Engineer: The target is the antitoxin Xre/MbcA/ParS-like toxin-binding domain-containing protein from Sphingomonadaceae: MTDTAAAAGTETGMDRIVDLLGGKSAFDHPFSTALEAHENIQLGFPAKSLMVFLNQFPTIGRVDTIDKVVGVSLRTFQRQKKAGAKQRLNREQSGKLYKAAEIVAKAVDVLGSRQAAERFLDEPVMALERKRPIDLLSTPAGAELVERHLVRMDYGVYT

The starting design is a 65-residue minibinder: QPPFTDDELAPFNLIDIFEAFYGPVPEDDEETEDDRPLSESDRRFKREFLRHLRRRLRAIRRARA

Backbone model:
């Protein structure tokens, strides 16, 4: 059924998410289930997860998109430098990063490459009222619209 | 003078975020002695990631020279 094919195609959606966030070596307690992901979000993701994620997707790391991924502006990080940094994101930042990584992992799976996924996020989409998918990630409702659109695209590939 | 493109600015943004978590980036020297202790894994990541960012920044400077 489609559920089985989707699971096989994502392998693994959790493994892809972990890979986008620096791989298992980035986490004290790597996660393979949603419950374990929840626990890591509660603890706060390591800072290297954000660095690795942004480095793979330069368009996401632009000044106008960083807050959509982690919920705080670049200016907030610039101010944080003076306060003696902690090497861990807070819970809210981690939750937003997890959702962004989940959507990006889906986009890579559906579109076939990181480059294609990055273009998708940055280019206005007609079915999304000509919004850029990256701009929709700023809210849970917007993220759901992007995710549902990717699912629709995936079904089109099979049909 | 043409403005920087978004792709050219990305490494500068990453530097700011990096410094928020790992402290100031030395210019061309190896890291200064940072009083904050880092695990071996974090030290390796810091070193490798800085090397990557510096390569990107040198490429941008060469393109603009």

Where do they meet?

Analyst: At a largely helical site, where the target's M51, L54, L74 and F77 offer nonpolar surface, bordered by polar K48, N55, R62, K81 and Q87. The binder faces it with helices 1 and 3. All structures and outcomes here are computed, with no experiment behind them. Each step makes substitutions in the template, the best binder so far.

Engineer: Does the D16E/F45M/F49I variant hold on to the target more tightly?

Analyst: In helix 1, D16 hydrogen-bonds to target Q78 and forms a salt bridge with K81. In helix 3, F45 lies against target K48, M51 and V52, and F49 against M51 and N55. Seemingly not; the predicted grip loosens greatly, and no reliable pose emerges. Losing two aromatic rings around target M51 may be responsible, though the longer acid could contribute.

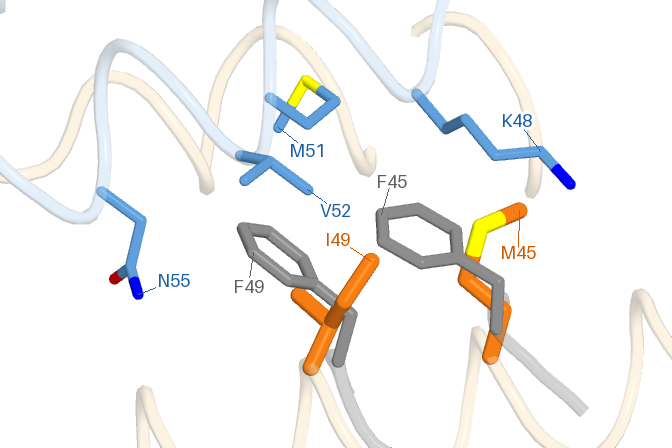
F45M and F49I near target K48, M51, V52 and N55, with old side chains gray, new ones orange and target residues blue. Only one of the repeated predictions is pictured each time, with dashes for its possible hydrogen bonds; the discussion ignores those that don't recur across predictions.

Engineer: Does L14A/E19R/A20R sacrifice binding strength?

Analyst: All three sit in helix 1. L14 nestles against target M51, L54 and N55, E19 pairs with K81, and A20 touches F77. Yes, predicted strength is sacrificed, and the placement becomes uncertain. Alanine would fill less of the leucine's space, and two arginines would bring positive charge near target K81. Either could explain it.

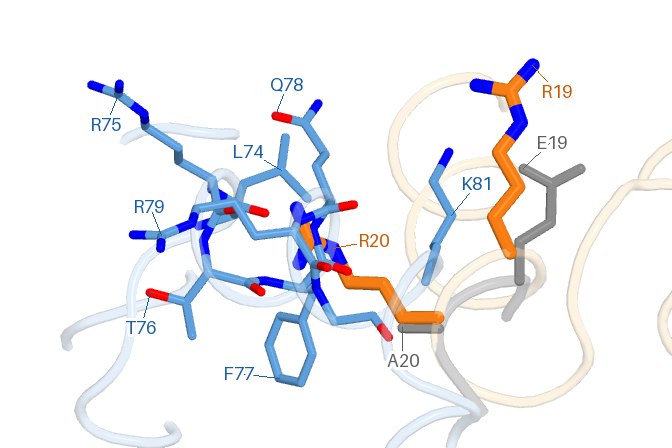
A20R and E19R beside the target stretch from L74 to K81.

Engineer: If the binder carried R36A/P37E/L50Q, would its binding get stronger?

Analyst: R36 and P37 are in helix 2 and L50 is in helix 3, none in lasting contact with the target. Yes, it is predicted to get stronger, and this becomes the template. The new residues make no lasting contact either, so the interface doesn't explain the gain. An effect on the binder's own fold is possible.

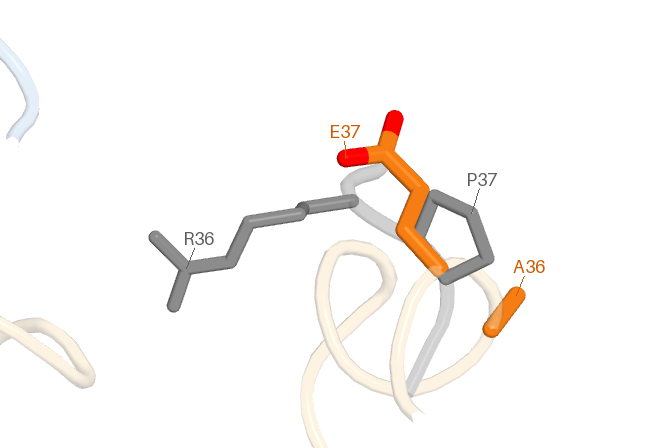
R36A and P37E, with no target residue near enough to draw.

Engineer: Does D6S/F21I/R56I improve complementarity at the interface?

Analyst: D6, early in helix 1, rests on target R62, and R56 in helix 3 hydrogen-bonds to N55. F21 touches target A47, F77, K86, Q87 and L89, and its backbone hydrogen-bonds to Q87. No, modelled binding worsens sharply. The pose shifts, S6 and I56 have no steady partner, and I21 reaches only target M51. Binder Y22 and L38 lose target Q87, and D16 loses its bond to Q78. Isoleucine probably cannot span the ring's patch, although this step doesn't isolate it.

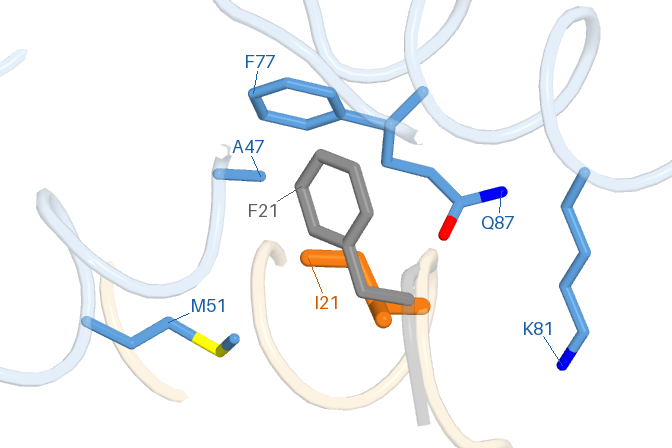
F21I with target A47, M51, F77, K81 and Q87.

Engineer: How does D16E/E19F/D42G alter the way the binder recognises the target?

Analyst: D16 bonds to target Q78, while E19 and helix 3's D42 form salt bridges with target K81 and K48 respectively. Predicted recognition worsens greatly, leaving no dependable pose. Two acids that complemented lysines are gone, and glycine may loosen the helix, but I can't separate those effects from D16E.

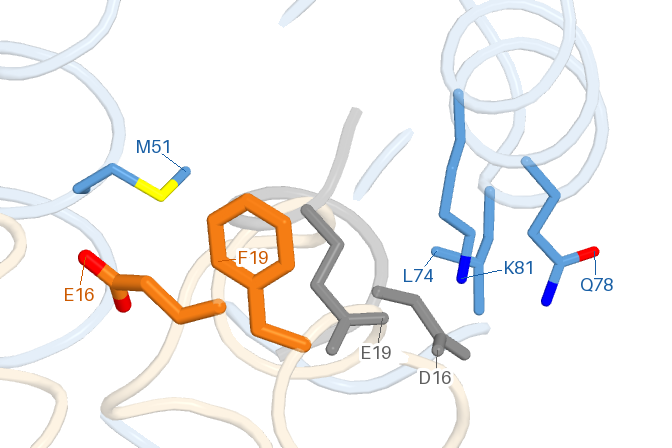
E19F and D16E with target M51, L74, Q78 and K81.

Engineer: Tell me what D6Q/L14H/F45Q does to affinity.

Analyst: D6 touches target R62, L14 meets M51, L54 and N55, and F45 covers K48 and M51. It lowers predicted affinity steeply, and the binder has no settled position. Two hydrophobic neighbours of target M51 turn polar, and burying polar groups without partners is generally costly, which is a plausible cause.

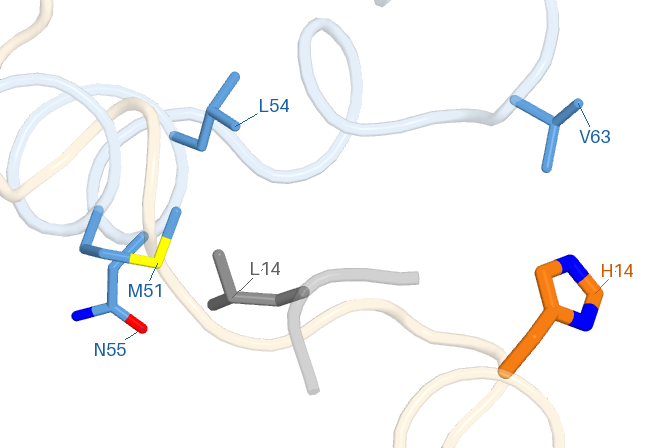
L14H among target M51, L54, N55 and V63.

Engineer: Does the I17L/Y22R/F49Y variant grip more tightly?

Analyst: I17, in helix 1, sits among target M51, I66, L74 and F77. Further along, Y22 leans on target Q87, and F49 meets M51 and N55. Seemingly not; the computed grip is far looser, with no convincing pose. Leucine branches differently, tyrosine adds a hydroxyl, and arginine replaces a ring with a charge. Any of these might spoil a close fit.

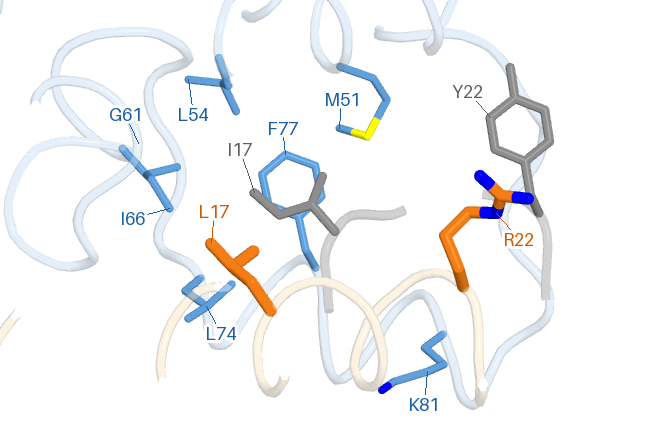
I17L and Y22R with target residues including M51, I66, L74 and F77.

Engineer: Does Y22N alone sacrifice binding strength?

Analyst: Y22's one steady partner is target Q87. Yes, much of the predicted strength goes, along with any reliable pose. This single substitution shows that the position matters. Asparagine probably lacks the ring's reach and flat surface, whether for meeting the target or for bracing the binder.

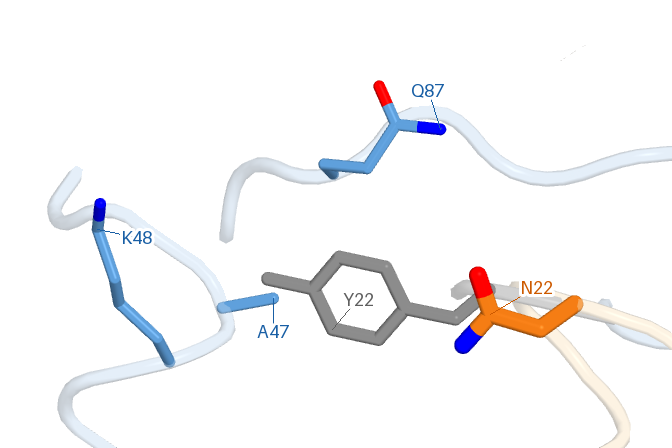
Y22N near target A47, K48 and Q87.

Engineer: With N13D/S41L/F49L, would binding get stronger?

Analyst: N13, in helix 1, touches target L74. In helix 3, S41 hydrogen-bonds to target K48, and F49 lies on M51 and N55. No, it is expected to weaken greatly instead, and no clear pose is found. Aspartate puts a charge beside nonpolar target surface, a leucine side chain cannot make serine's hydrogen bond, and position 49 loses its ring. Their shares are unknown.

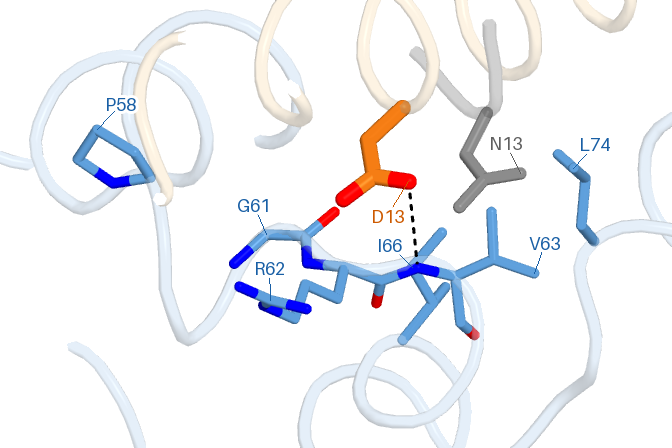
N13D with target P58, G61, R62, V63, I66 and L74.

Engineer: Does E19D/F21Y/Y22L improve complementarity?

Analyst: E19 pairs with target K81, F21 fills the patch around A47, F77 and Q87, and Y22 also meets Q87. No, predicted binding is far worse, with no trustworthy pose. Removing the ring at 22 is a suspect, given Y22N. The extra hydroxyl at 21 and the shorter acid remain untested individually.

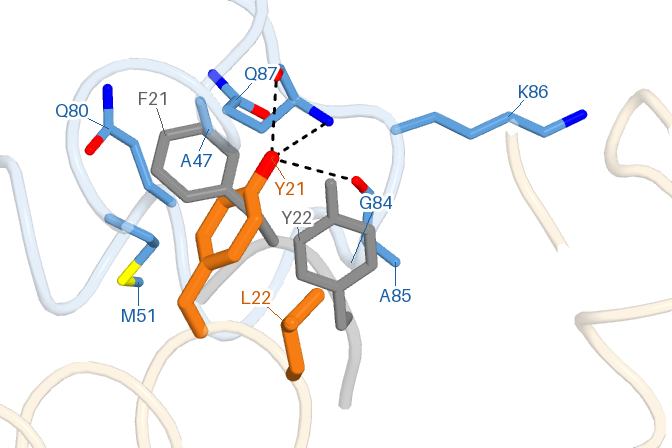
F21Y and Y22L with target residues including A47, M51, K86 and Q87.

Engineer: How does F21R alter recognition?

Analyst: F21 has five target partners: A47, F77, K86, Q87 and L89. Modelled recognition worsens severely, and the binder finds no consistent placement. This time position 21 alone accounts for it. The partly nonpolar patch likely needs the shape of a phenyl ring, and nearby target lysines would disfavor a positive charge.

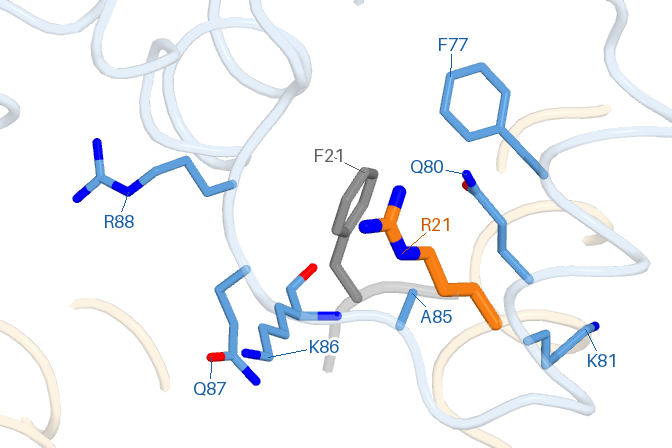
F21R with target residues including F77, K81, K86 and Q87.

Engineer: Tell me what D6M/A20L/F49I does to affinity.

Analyst: D6 rests on target R62, A20 fits against F77 and Q80, and F49 covers M51 and N55. It lowers expected affinity substantially, again without a dependable pose. Leucine may be too bulky where alanine fits. Every replacement of F49 so far also accompanies a large loss, though always alongside other substitutions.

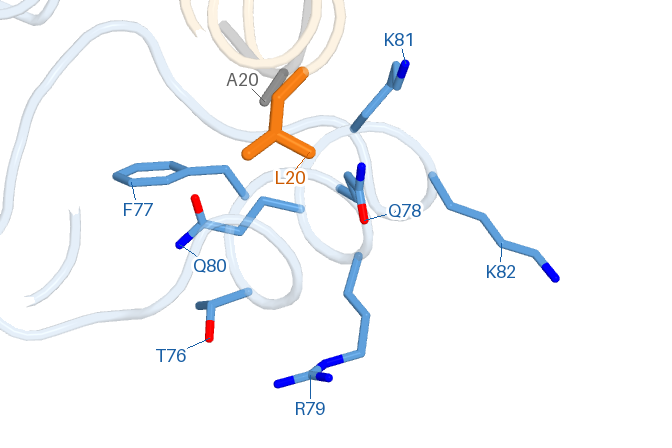
A20L beside the target stretch from T76 to K82.

Engineer: Does the P11F variant hold on more tightly?

Analyst: P11 lies within helix 1 and has no regular target partner. Seemingly yes; the predicted grip tightens, and P11F joins the template. F11 has no regular partner either, but binder D7 now touches target P58, and A10 gains G61 and R62. The hydrogen bonds from binder D16 to target Q78 and from binder R56 to target N55 disappear. Proline disrupts helical hydrogen bonding, so replacing it may help this stretch settle against the target.

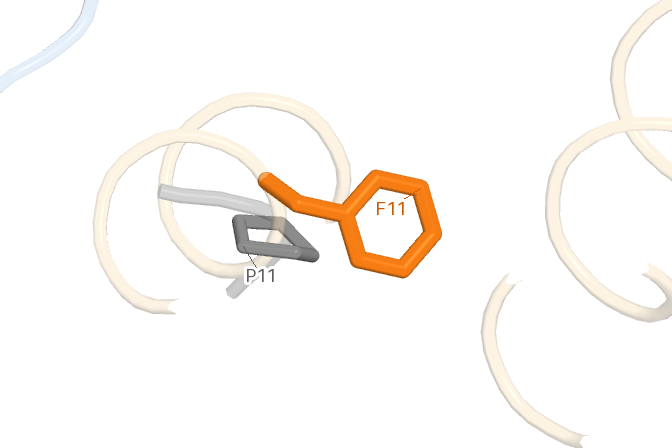
P11F, with no target residue within drawing range.

Engineer: Does P2R/D6K/P26T sacrifice binding strength?

Analyst: P2 and P26 are loop residues with no steady target contact, and D6 touches target R62. No, predicted strength improves, and all three enter the template. R2 and T26 make no steady contact. K6 still rests on target R62, despite bringing like charge close to both R62 and R132. Binder A10 loses target G61, and binder I17 loses target I66. These contacts don't explain the gain, but they do show that position 6 needn't be acidic.

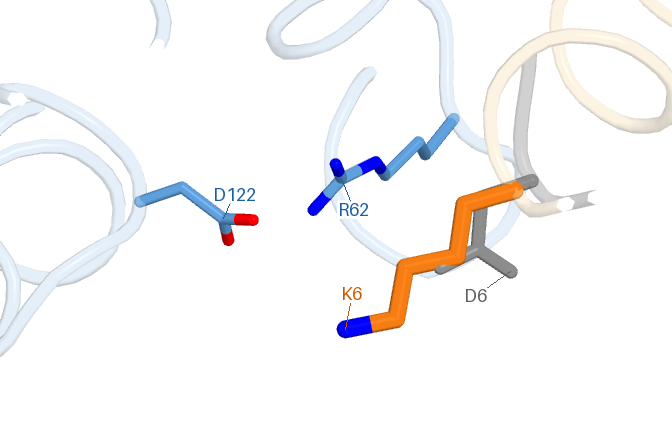
D6K with target R62 and D122.

Engineer: If the binder carried F18Y/F45H/H52D, would binding get stronger?

Analyst: F18, in helix 1, only grazes target M51. In helix 3, F45 lies on target K48 and M51, and H52 hydrogen-bonds to N55. No, the prediction is much weaker binding. Y18 and Y22 now press on target M51, but F21 loses it, H45 has no steady partner, and D52 merely brushes N55. Binder S41 also loses its bond to target K48. The likely cost is helix 3's weakened hold, which fits the other losses involving F45.

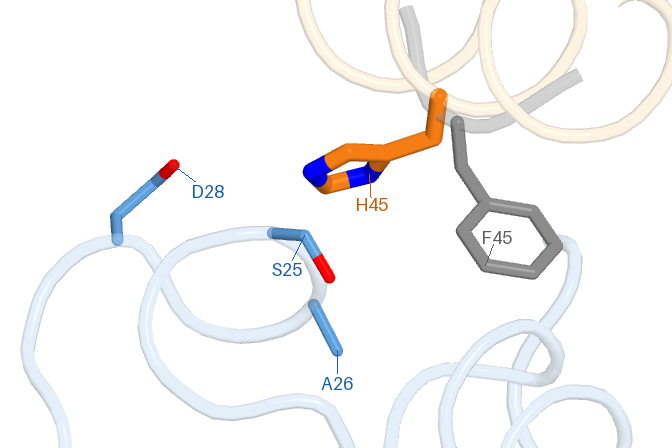
F45H with target S25, A26 and D28.

Engineer: Does E19K improve complementarity?

Analyst: In this template, E19 makes only glancing contact with target K81. No, predicted binding is about unchanged, and the template keeps E19. K19 has no steady partner. Tolerating a charge reversal suggests that this position now contributes little, and that the earlier losses involving it may owe more to the accompanying substitutions.

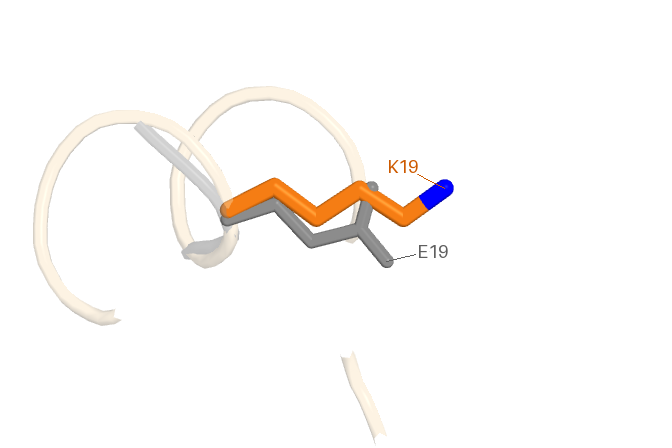
E19K, with no target residue close enough to show.

Engineer: Which design comes out best, and what does this target want?

Analyst: The best carries R36A/P37E/L50Q, P11F and P2R/D6K/P26T. Its predicted interface is confident and far better than the starting one. Its sequence is: QRPFTKDELAFFNLIDIFEAFYGPVTEDDEETEDDAELSESDRRFKREFQRHLRRRLRAIRRARA

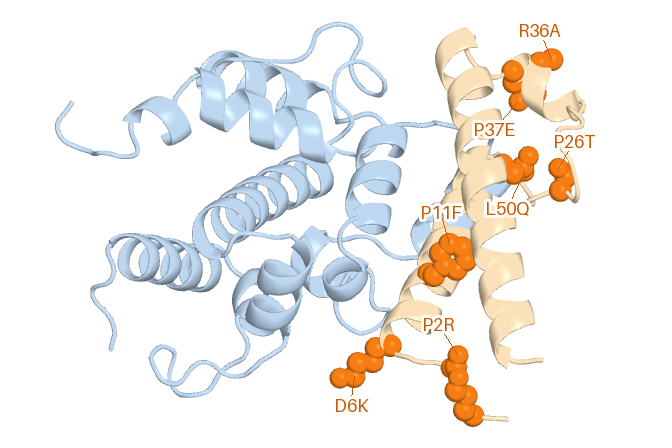
The whole final complex, with the target pale blue, the binder pale orange and side chains that differ from the start as orange spheres.

Analyst: The predictions favor a hydrophobic face around target M51 and F77: aliphatic L14 and I17, small A20, and aromatic F21, F45 and F49, with Y22 against target Q87. Single substitutions support F21 and Y22 directly, while the case for the others rests on combined changes. At the rim, the best model keeps hydrogen bonds from binder N13 to the target's G61 backbone, from S41 to target K48, and from H52 to target N55.

Positions 6 and 19 can accept lysine, so the starting salt bridges there look dispensable. The predicted gains come from steps that mostly change residues without target contacts, each replacing at least one proline, although only P11F isolates that change. The predictions favor exploring such positions while avoiding shrinking or charging the hydrophobic contacts, adding bulk at 20, or removing the rings at 21 and 22.